# Fitting a Minibinder to a Streptomyces Carrier Domain

The binder covers a mostly helical surface on a carrier domain-containing protein from Streptomyces, where valines, leucines and methionines lie among polar and charged side chains. All structures here are modelled, and each outcome comes from comparing predicted interfaces, not from measurement.

Target sequence: MDAEREARIAEVAVKARPLWAEHRDSGVLQEFLKEIGCDSVDAVMVTRQVVKCSLGEAQEMFLTAPCRATELAAHNALMDALERSQGAT

Starting binder, 87 residues: QLFNFKSPEEIREVVKIIIEKISKFKKENGNSPLLKELFLLFLLRILEIVSKQNPKFKEAFIEALKEFSGEAGLVSPETINSLFKEV

Predicted starting complex, target first:
Amino acid sequence: MDAEREARIAEVAVKARPLWAEHRDSGVLQEFLKEIGCDSVDAVMVTRQVVKCSLGEAQEMFLTAPCRATELAAHNALMDALERSQGAT
Amino acid sequence: QLFNFKSPEEIREVVKIIIEKISKFKKENGNSPLLKELFLLFLLRILEIVSKQNPKFKEAFIEALKEFSGEAGLVSPETINSLFKEV
């Protein structure tokens, strides 16, 4: 299980790296990841490796991509619920 | 952003609260694969924040996840070992 996810992320990263190098465009990268069925955690981890950014930055690239609108809506709902419980701003 | 911890015990308490809230959210909104992935991403981001504060806090966070997430069925030990150790 663990090794399979790590290998899958590395394999996808090999395929995604040329696209990022050529286009330097988060929309292109996220469209590719969605097309091949790379899910939220895997997609964010691949983005982190390929773009060489923080986890937070990779998640922002993933969530703000037009093709991930459903995921963004679900993310916002979760954050709203958690913030409401803690009284956070 | 407001995760400015002073001790491993404080991290344990916060992780317990977070897992309880995620479990409640799961009960109210369903148990979809999408929500499971979003929970993992949220936990991974917090781990990144606490690890940057103090590497020893990373260990406390992971130990708390193993303690409390098993009851809630949110994160398996295999997932913790593979994803959370890379952060």

Swaps always refer to binder residues. Each mutant is built from, and compared with, the best design so far, called the incumbent.

## 1. L44M, R45M and T79Y

In the binder's second helix, Leu44 grazes target Val41 and Leu55, and Arg45 rests on target Gly56. The backbone of Thr79, in the fourth helix, hydrogen-bonds to target Asp2. Predicted binding is weaker after these swaps. The mutant has no reliable placement, so the cause is unclear.

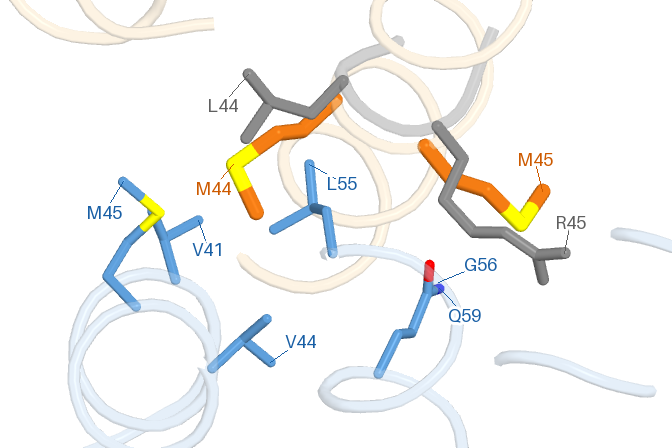
L44M and R45M near target Val41, Leu55 and Gly56, with old side chains gray, new ones orange and target residues blue. These views use one predicted model apiece and draw its polar contacts as dashes; the discussion ignores those that don't recur across predictions.

## 2. E37L, F42I and E78D

Binder Glu37 forms a salt bridge with target Arg5, Phe42 covers target Met79 and Leu82, and Glu78 touches target Asp2. This mutant is a far poorer predicted binder. Its pose is uncertain, though removing both a charge pair and an aromatic ring could be costly.

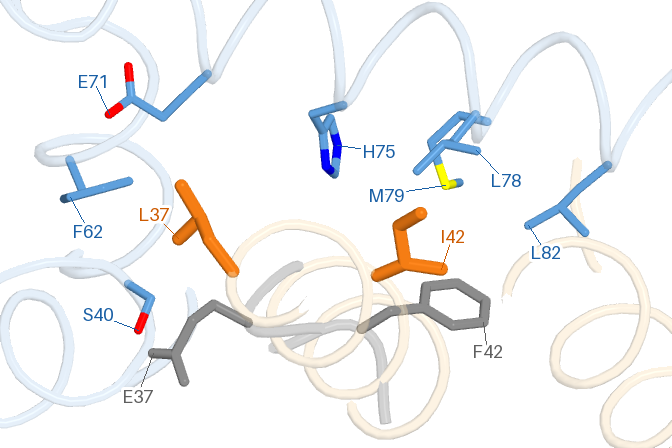
E37L and F42I with target Ser40, Met79 and Leu82.

## 3. I22A, L38S and E86L

Binder Ile22, in the first helix, has no steady partner, while Leu38 lies against target Ala74 and His75. Glu86, in the fourth helix, hydrogen-bonds through its backbone to target Arg48 but sits near the like-charged target Glu6. Predicted affinity increases, and all three swaps are kept.

Ala22 brushes target Leu82, Ser38 hydrogen-bonds to target His75, and Leu86 packs against target Arg5 and Met45. Relieved repulsion and the new hydrogen bond may together outweigh the loss of the binder's Glu37 salt bridge.

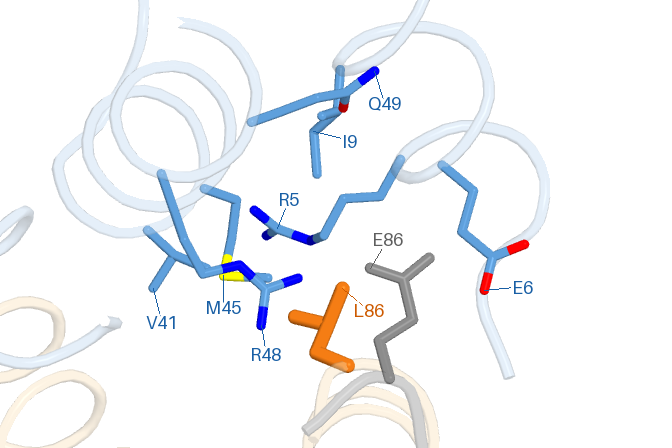
E86L among target Arg5, Glu6, Met45 and Arg48.

## 4. F25M and E48D

Binder Phe25 spans target Ala77, Leu78 and Ala81, and Glu48 meets target Leu55. The predicted effect is negative. The pose shifts, and although Asp48 retains its partner, Met25 loses target Ala81. A flexible chain may cover this patch less well than a broad ring.

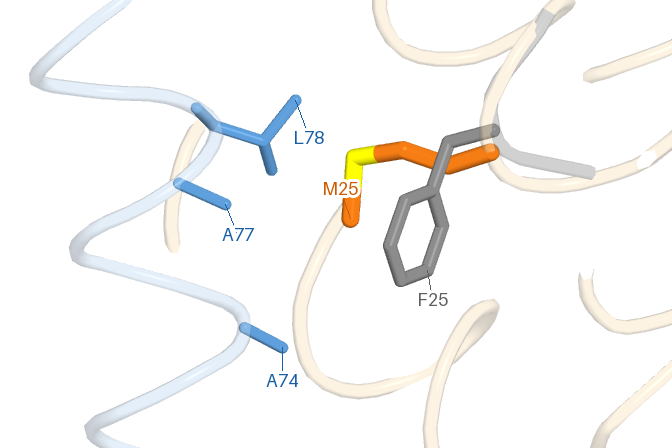
F25M beside target Ala77 and Leu78, with the old binder laid onto the new pose.

## 5. I18R, L41H and L86Y

Binder Ile18 skims target Leu82 and Gln86, and Leu86 contacts target Arg5 and Met45. Leu41 nestles among target Ser40, Val41, Val44 and Phe62, its backbone bonded to target Gln59. The mutant is expected to be a much weaker binder. No dependable pose emerges, but polar histidine plausibly suits those greasy neighbours badly.

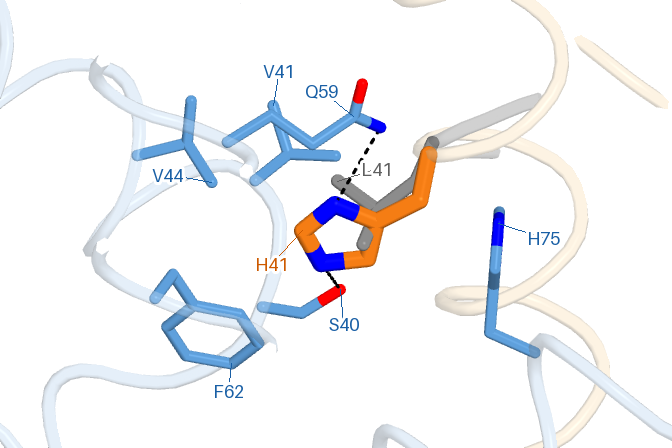
L41H with target Val41, Val44 and Phe62.

## 6. Q1E, S38F and L41I

Binder Gln1 makes no lasting contact, Ser38 bonds to target His75, and Leu41 occupies the hydrophobic site just described. Predicted affinity decreases.

In a shifted pose, Glu1 stays free and Phe38 spreads over target Phe62, Leu63, Glu71, Ala74 and His75, but without the hydrogen bond. Ile41 loses target Phe62 and the bond to target Gln59. Wider contact at one position apparently fails to repay these losses.

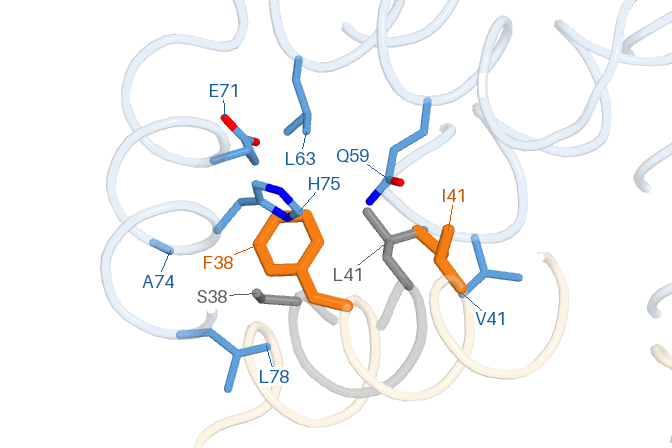
S38F and L41I near target Val41, Gln59, Leu63 and His75.

## 7. I17L, A22G and E48S

Binder Ile17 lightly touches target Ser85 and Gln86, Ala22 brushes target Leu82, and Glu48 leans on target Leu55. Predicted binding is much weaker. Leu17 and Gly22 lose touch with the target, Ser48 scarcely reaches it, and binder Ser38 loses its hydrogen bond. Glycine may also loosen the first helix.

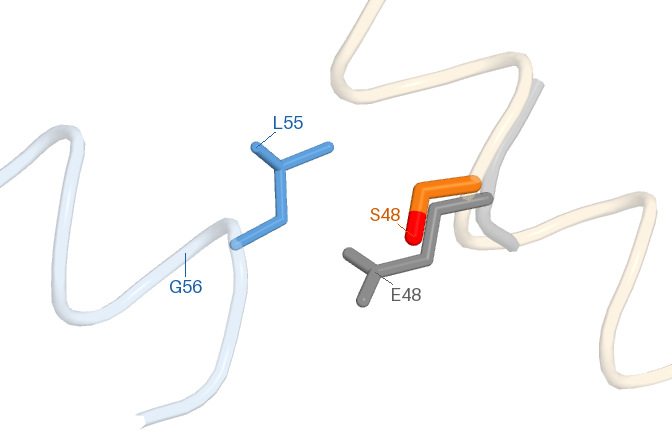
E48S beside target Leu55 and Gly56.

## 8. L40Q and L44M

Binder Leu40 and Leu44, a helical turn apart, both contact target Val41. The mutant is a better predicted binder and becomes the incumbent.

Gln40 preserves its contact, while Met44 reaches target Val41, Met45 and Leu55. Methionine's long, flexible chain probably fits this hydrophobic patch well, although neither swap is tested alone. L44M also appears in mutant 1, whose setback may therefore reflect the accompanying swaps or the different background.

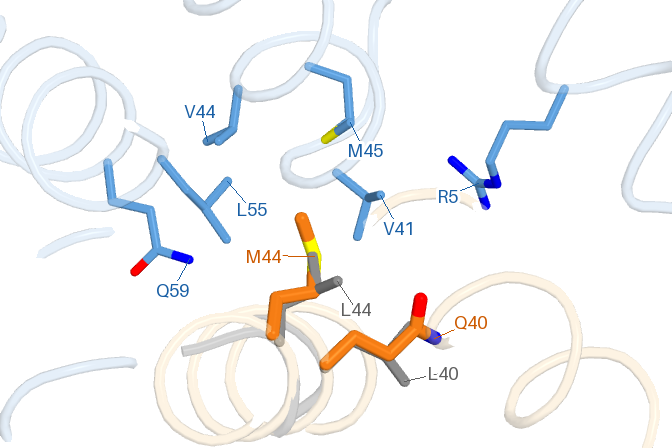
L44M and L40Q with target Val41, Met45 and Leu55.

## 9. S38A, L41I and R45Y

Binder Ser38 bonds to target His75, Leu41 packs against target Val41, Val44 and Phe62, and Arg45 grazes target Leu55, Gly56 and Gln59. The predicted effect is strongly negative.

Ala38 touches only target Ala74, Ile41 leaves both valines for target Leu63, and Tyr45 merely skims target Gln59. As in mutant 6, losing the serine hydroxyl and moving leucine's branch point are both plausible causes.

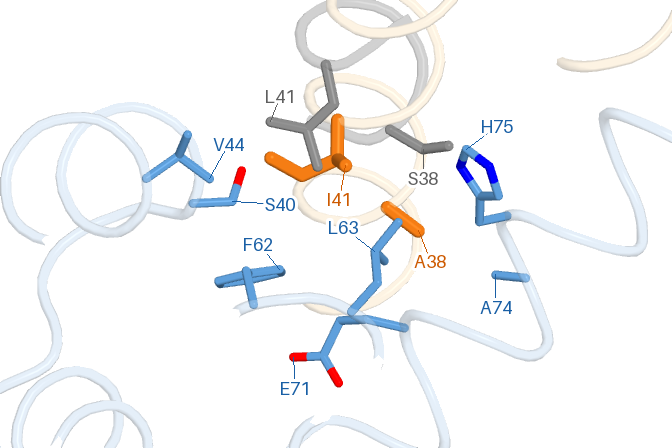
L41I and S38A near target Val44, Phe62, Ala74 and His75.

## 10. L41E, M44V and E48T

Binder Leu41, Met44 and Glu48 line one face of the second helix, covering target Val41, Val44, Met45, Leu55 and Phe62. Predicted affinity decreases sharply. The placement is unreliable, but burying a carboxylate at position 41 while shortening its neighbours would likely be unfavorable.

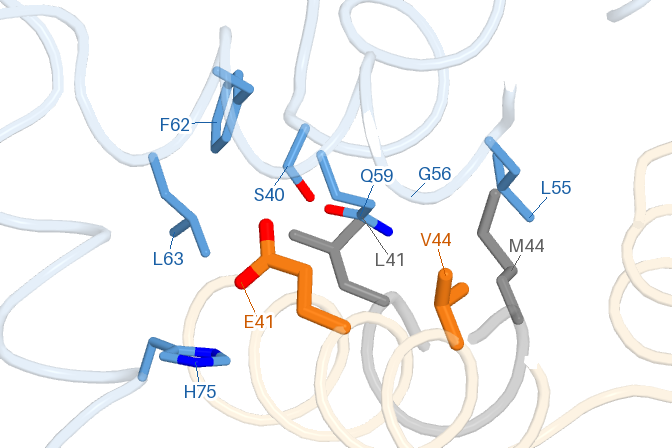
L41E and M44V with target Ser40, Leu55 and Phe62.

## 11. L2N, F3Y and E48D

In the binder's opening loop, Leu2 touches target Gln86 and Phe3 has no steady partner. Glu48 lies on target Leu55. This mutant is expected to be a stronger binder, and its swaps carry forward.

Asn2 is free, and Asp48 keeps its contact. Tyr3 hydrogen-bonds to target Glu83, which also gains a salt bridge from binder Arg45. Supplying that carboxylate with two partners is the likeliest benefit. E48D appears in mutant 4 too, so it may simply be tolerated.

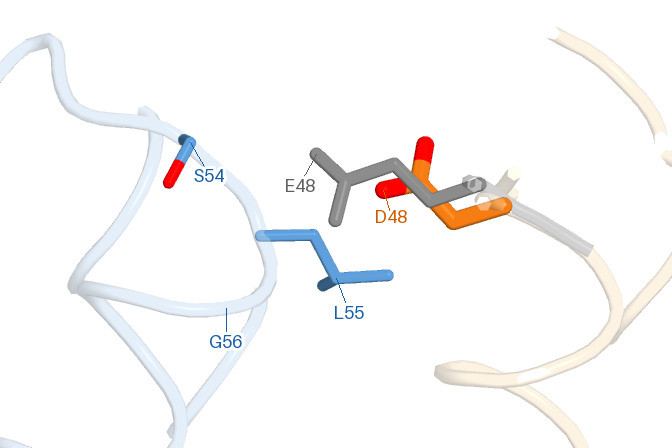
E48D beside target Ser54, Leu55 and Gly56.

## 12. Y3H, K21Y and F42Y

Binder Tyr3 bonds to target Glu83, Lys21 touches target Leu82 and bonds to Ser85, and Phe42 covers target Met79, Leu82 and Glu83. The result is a much poorer predicted binder.

Tyr21 bonds to the backbone of target Ser85 but leaves Leu82. His3, Tyr42 and the unchanged Arg45 all lose target Glu83, which probably explains much of the decline.

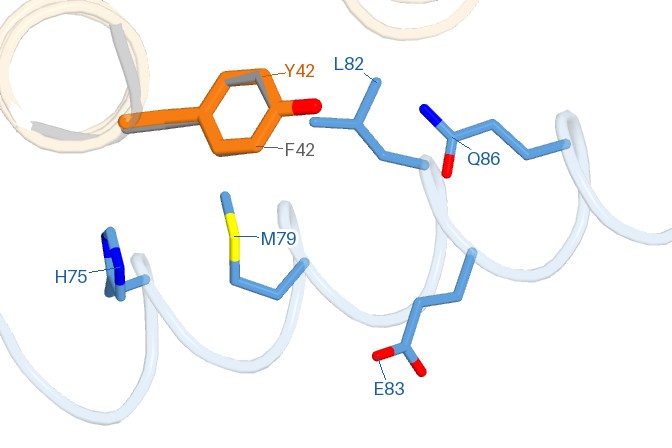
F42Y with target Met79, Leu82 and Glu83.

## 13. F39L and R45S

Binder Phe39 packs against target Leu78 and Leu82, and Arg45 pairs with target Glu83. Predicted binding is far weaker. Leu39 only brushes target Leu78, while Ser45 grazes target Leu55 and Gln59 and forms no salt bridge. Both replacements seem too small for their roles.

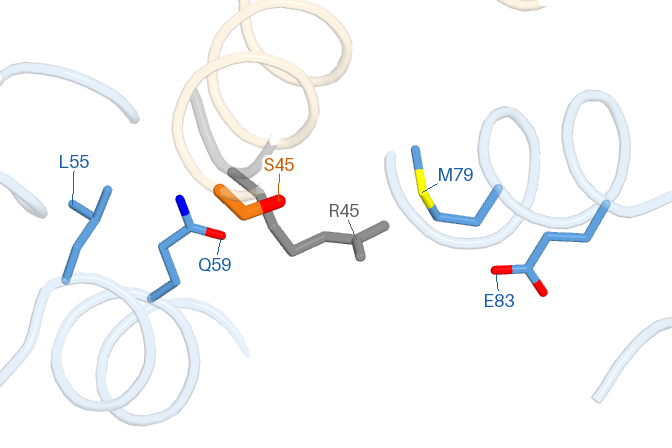
R45S near target Leu55, Gln59 and Glu83.

## 14. Q1Y, F42Y and R45H

Binder Gln1, Phe42 and Arg45 all engage target Glu83, the last through its charge. The mutant is expected to be a far weaker binder.

Tyr1 moves to target Gln86, Tyr42 retains only target Met79 and Leu82, and His45 skims target Gln59. Shorter and usually neutral, histidine is probably a poor substitute for arginine here.

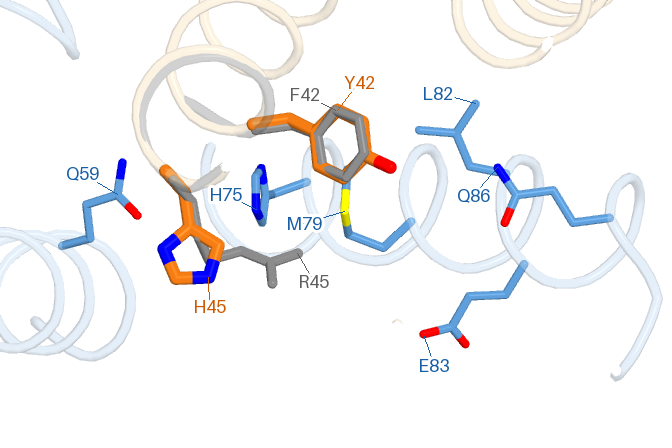
F42Y and R45H with target Gln59, Met79, Leu82 and Glu83.

## 15. K21Y and E37R

Binder Lys21 bonds to target Ser85, while Glu37 touches target Asp39 and hydrogen-bonds to both the side chain and backbone of target Ser40. Predicted affinity decreases steeply. The pose is too uncertain to show why, though arginine cannot accept hydrogen bonds as glutamate does.

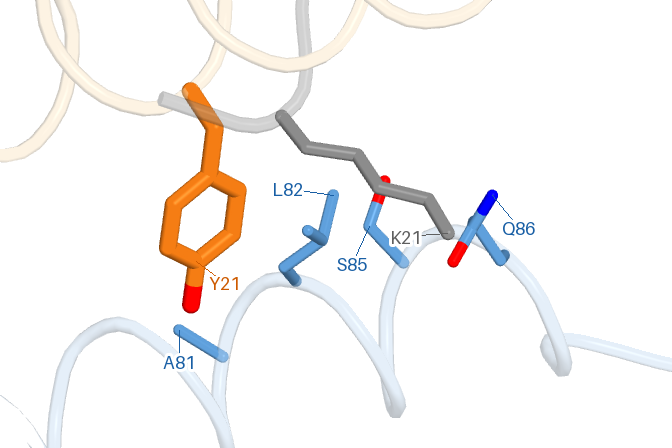
K21Y beside target Ala81, Leu82 and Ser85.

## 16. A22M, Q40W and F42K

Binder Ala22 brushes target Leu82, Gln40 contacts target Val41, and Phe42 covers target Met79, Leu82 and Glu83. The predicted effect is heavily negative. With no trustworthy placement, crowding by the two larger side chains and a charge on a hydrophobic patch remain only possible explanations.

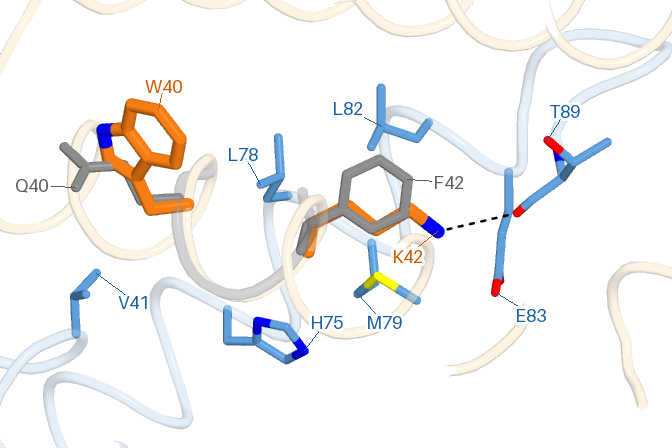
F42K and Q40W with target Val41, Met79 and Leu82.

## 17. F42Y, D48K and V87L

Binder Phe42 lies over target Met79, Leu82 and Glu83, Asp48 meets target Leu55, and the terminal Val87 grazes that same leucine. Predicted binding is weaker.

Leu87 gains packing on target Met45, Arg48 and Leu55, plus a backbone hydrogen bond, but Lys48 loses contact. Tyr42 and binder Arg45 again lose target Glu83. This recurs in every F42Y mutant, suggesting that the added hydroxyl disturbs the site, though the swap is never isolated.

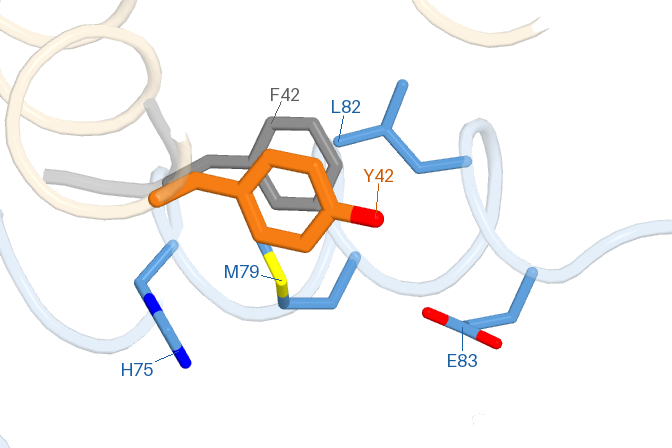
F42Y near target His75, Met79, Leu82 and Glu83.

## What the target wants

Mutant 11 is the best design overall, with a confidently modelled interface and far stronger predicted binding than the start. It carries L2N, F3Y, I22A, L38S, L40Q, L44M, E48D and E86L.

Final binder: QNYNFKSPEEIREVVKIIIEKASKFKKENGNSPLLKESFQLFLMRILDIVSKQNPKFKEAFIEALKEFSGEAGLVSPETINSLFKLV

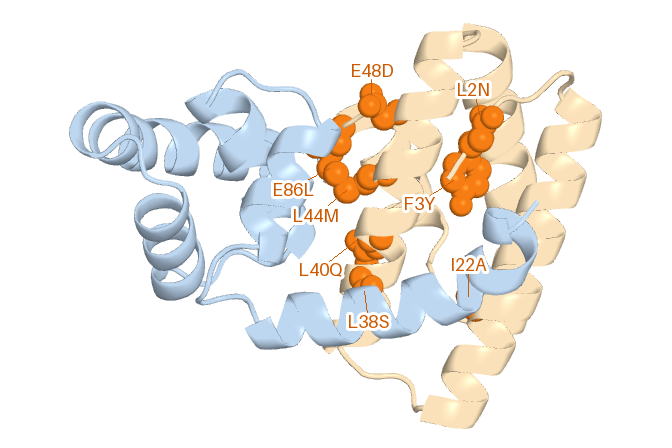
The final complex, target pale blue and binder pale orange, with side chains that differ from the start as orange spheres.

Because the swaps come in groups, preferences at single positions are inferences. The predictions favor a hydrophobic core centred on the binder's second helix. Leu41 fits target Val41, Val44 and Phe62, while Met44 and Leu86 cover target Met45. Phenylalanines at binder positions 25, 39 and 42 spread over the target helix bearing Leu78, Met79 and Leu82.

Around this core they favor well-matched polar partners: binder Tyr3 and Arg45 for target Glu83, Ser38 for target His75, Glu37 for target Ser40, and Lys21 for target Ser85. They argue against polar or beta-branched residues at binder position 41, tyrosine or lysine at 42, smaller side chains at 25 and 39, losing the arginine at 45, and an acid at 86 beside target Glu6.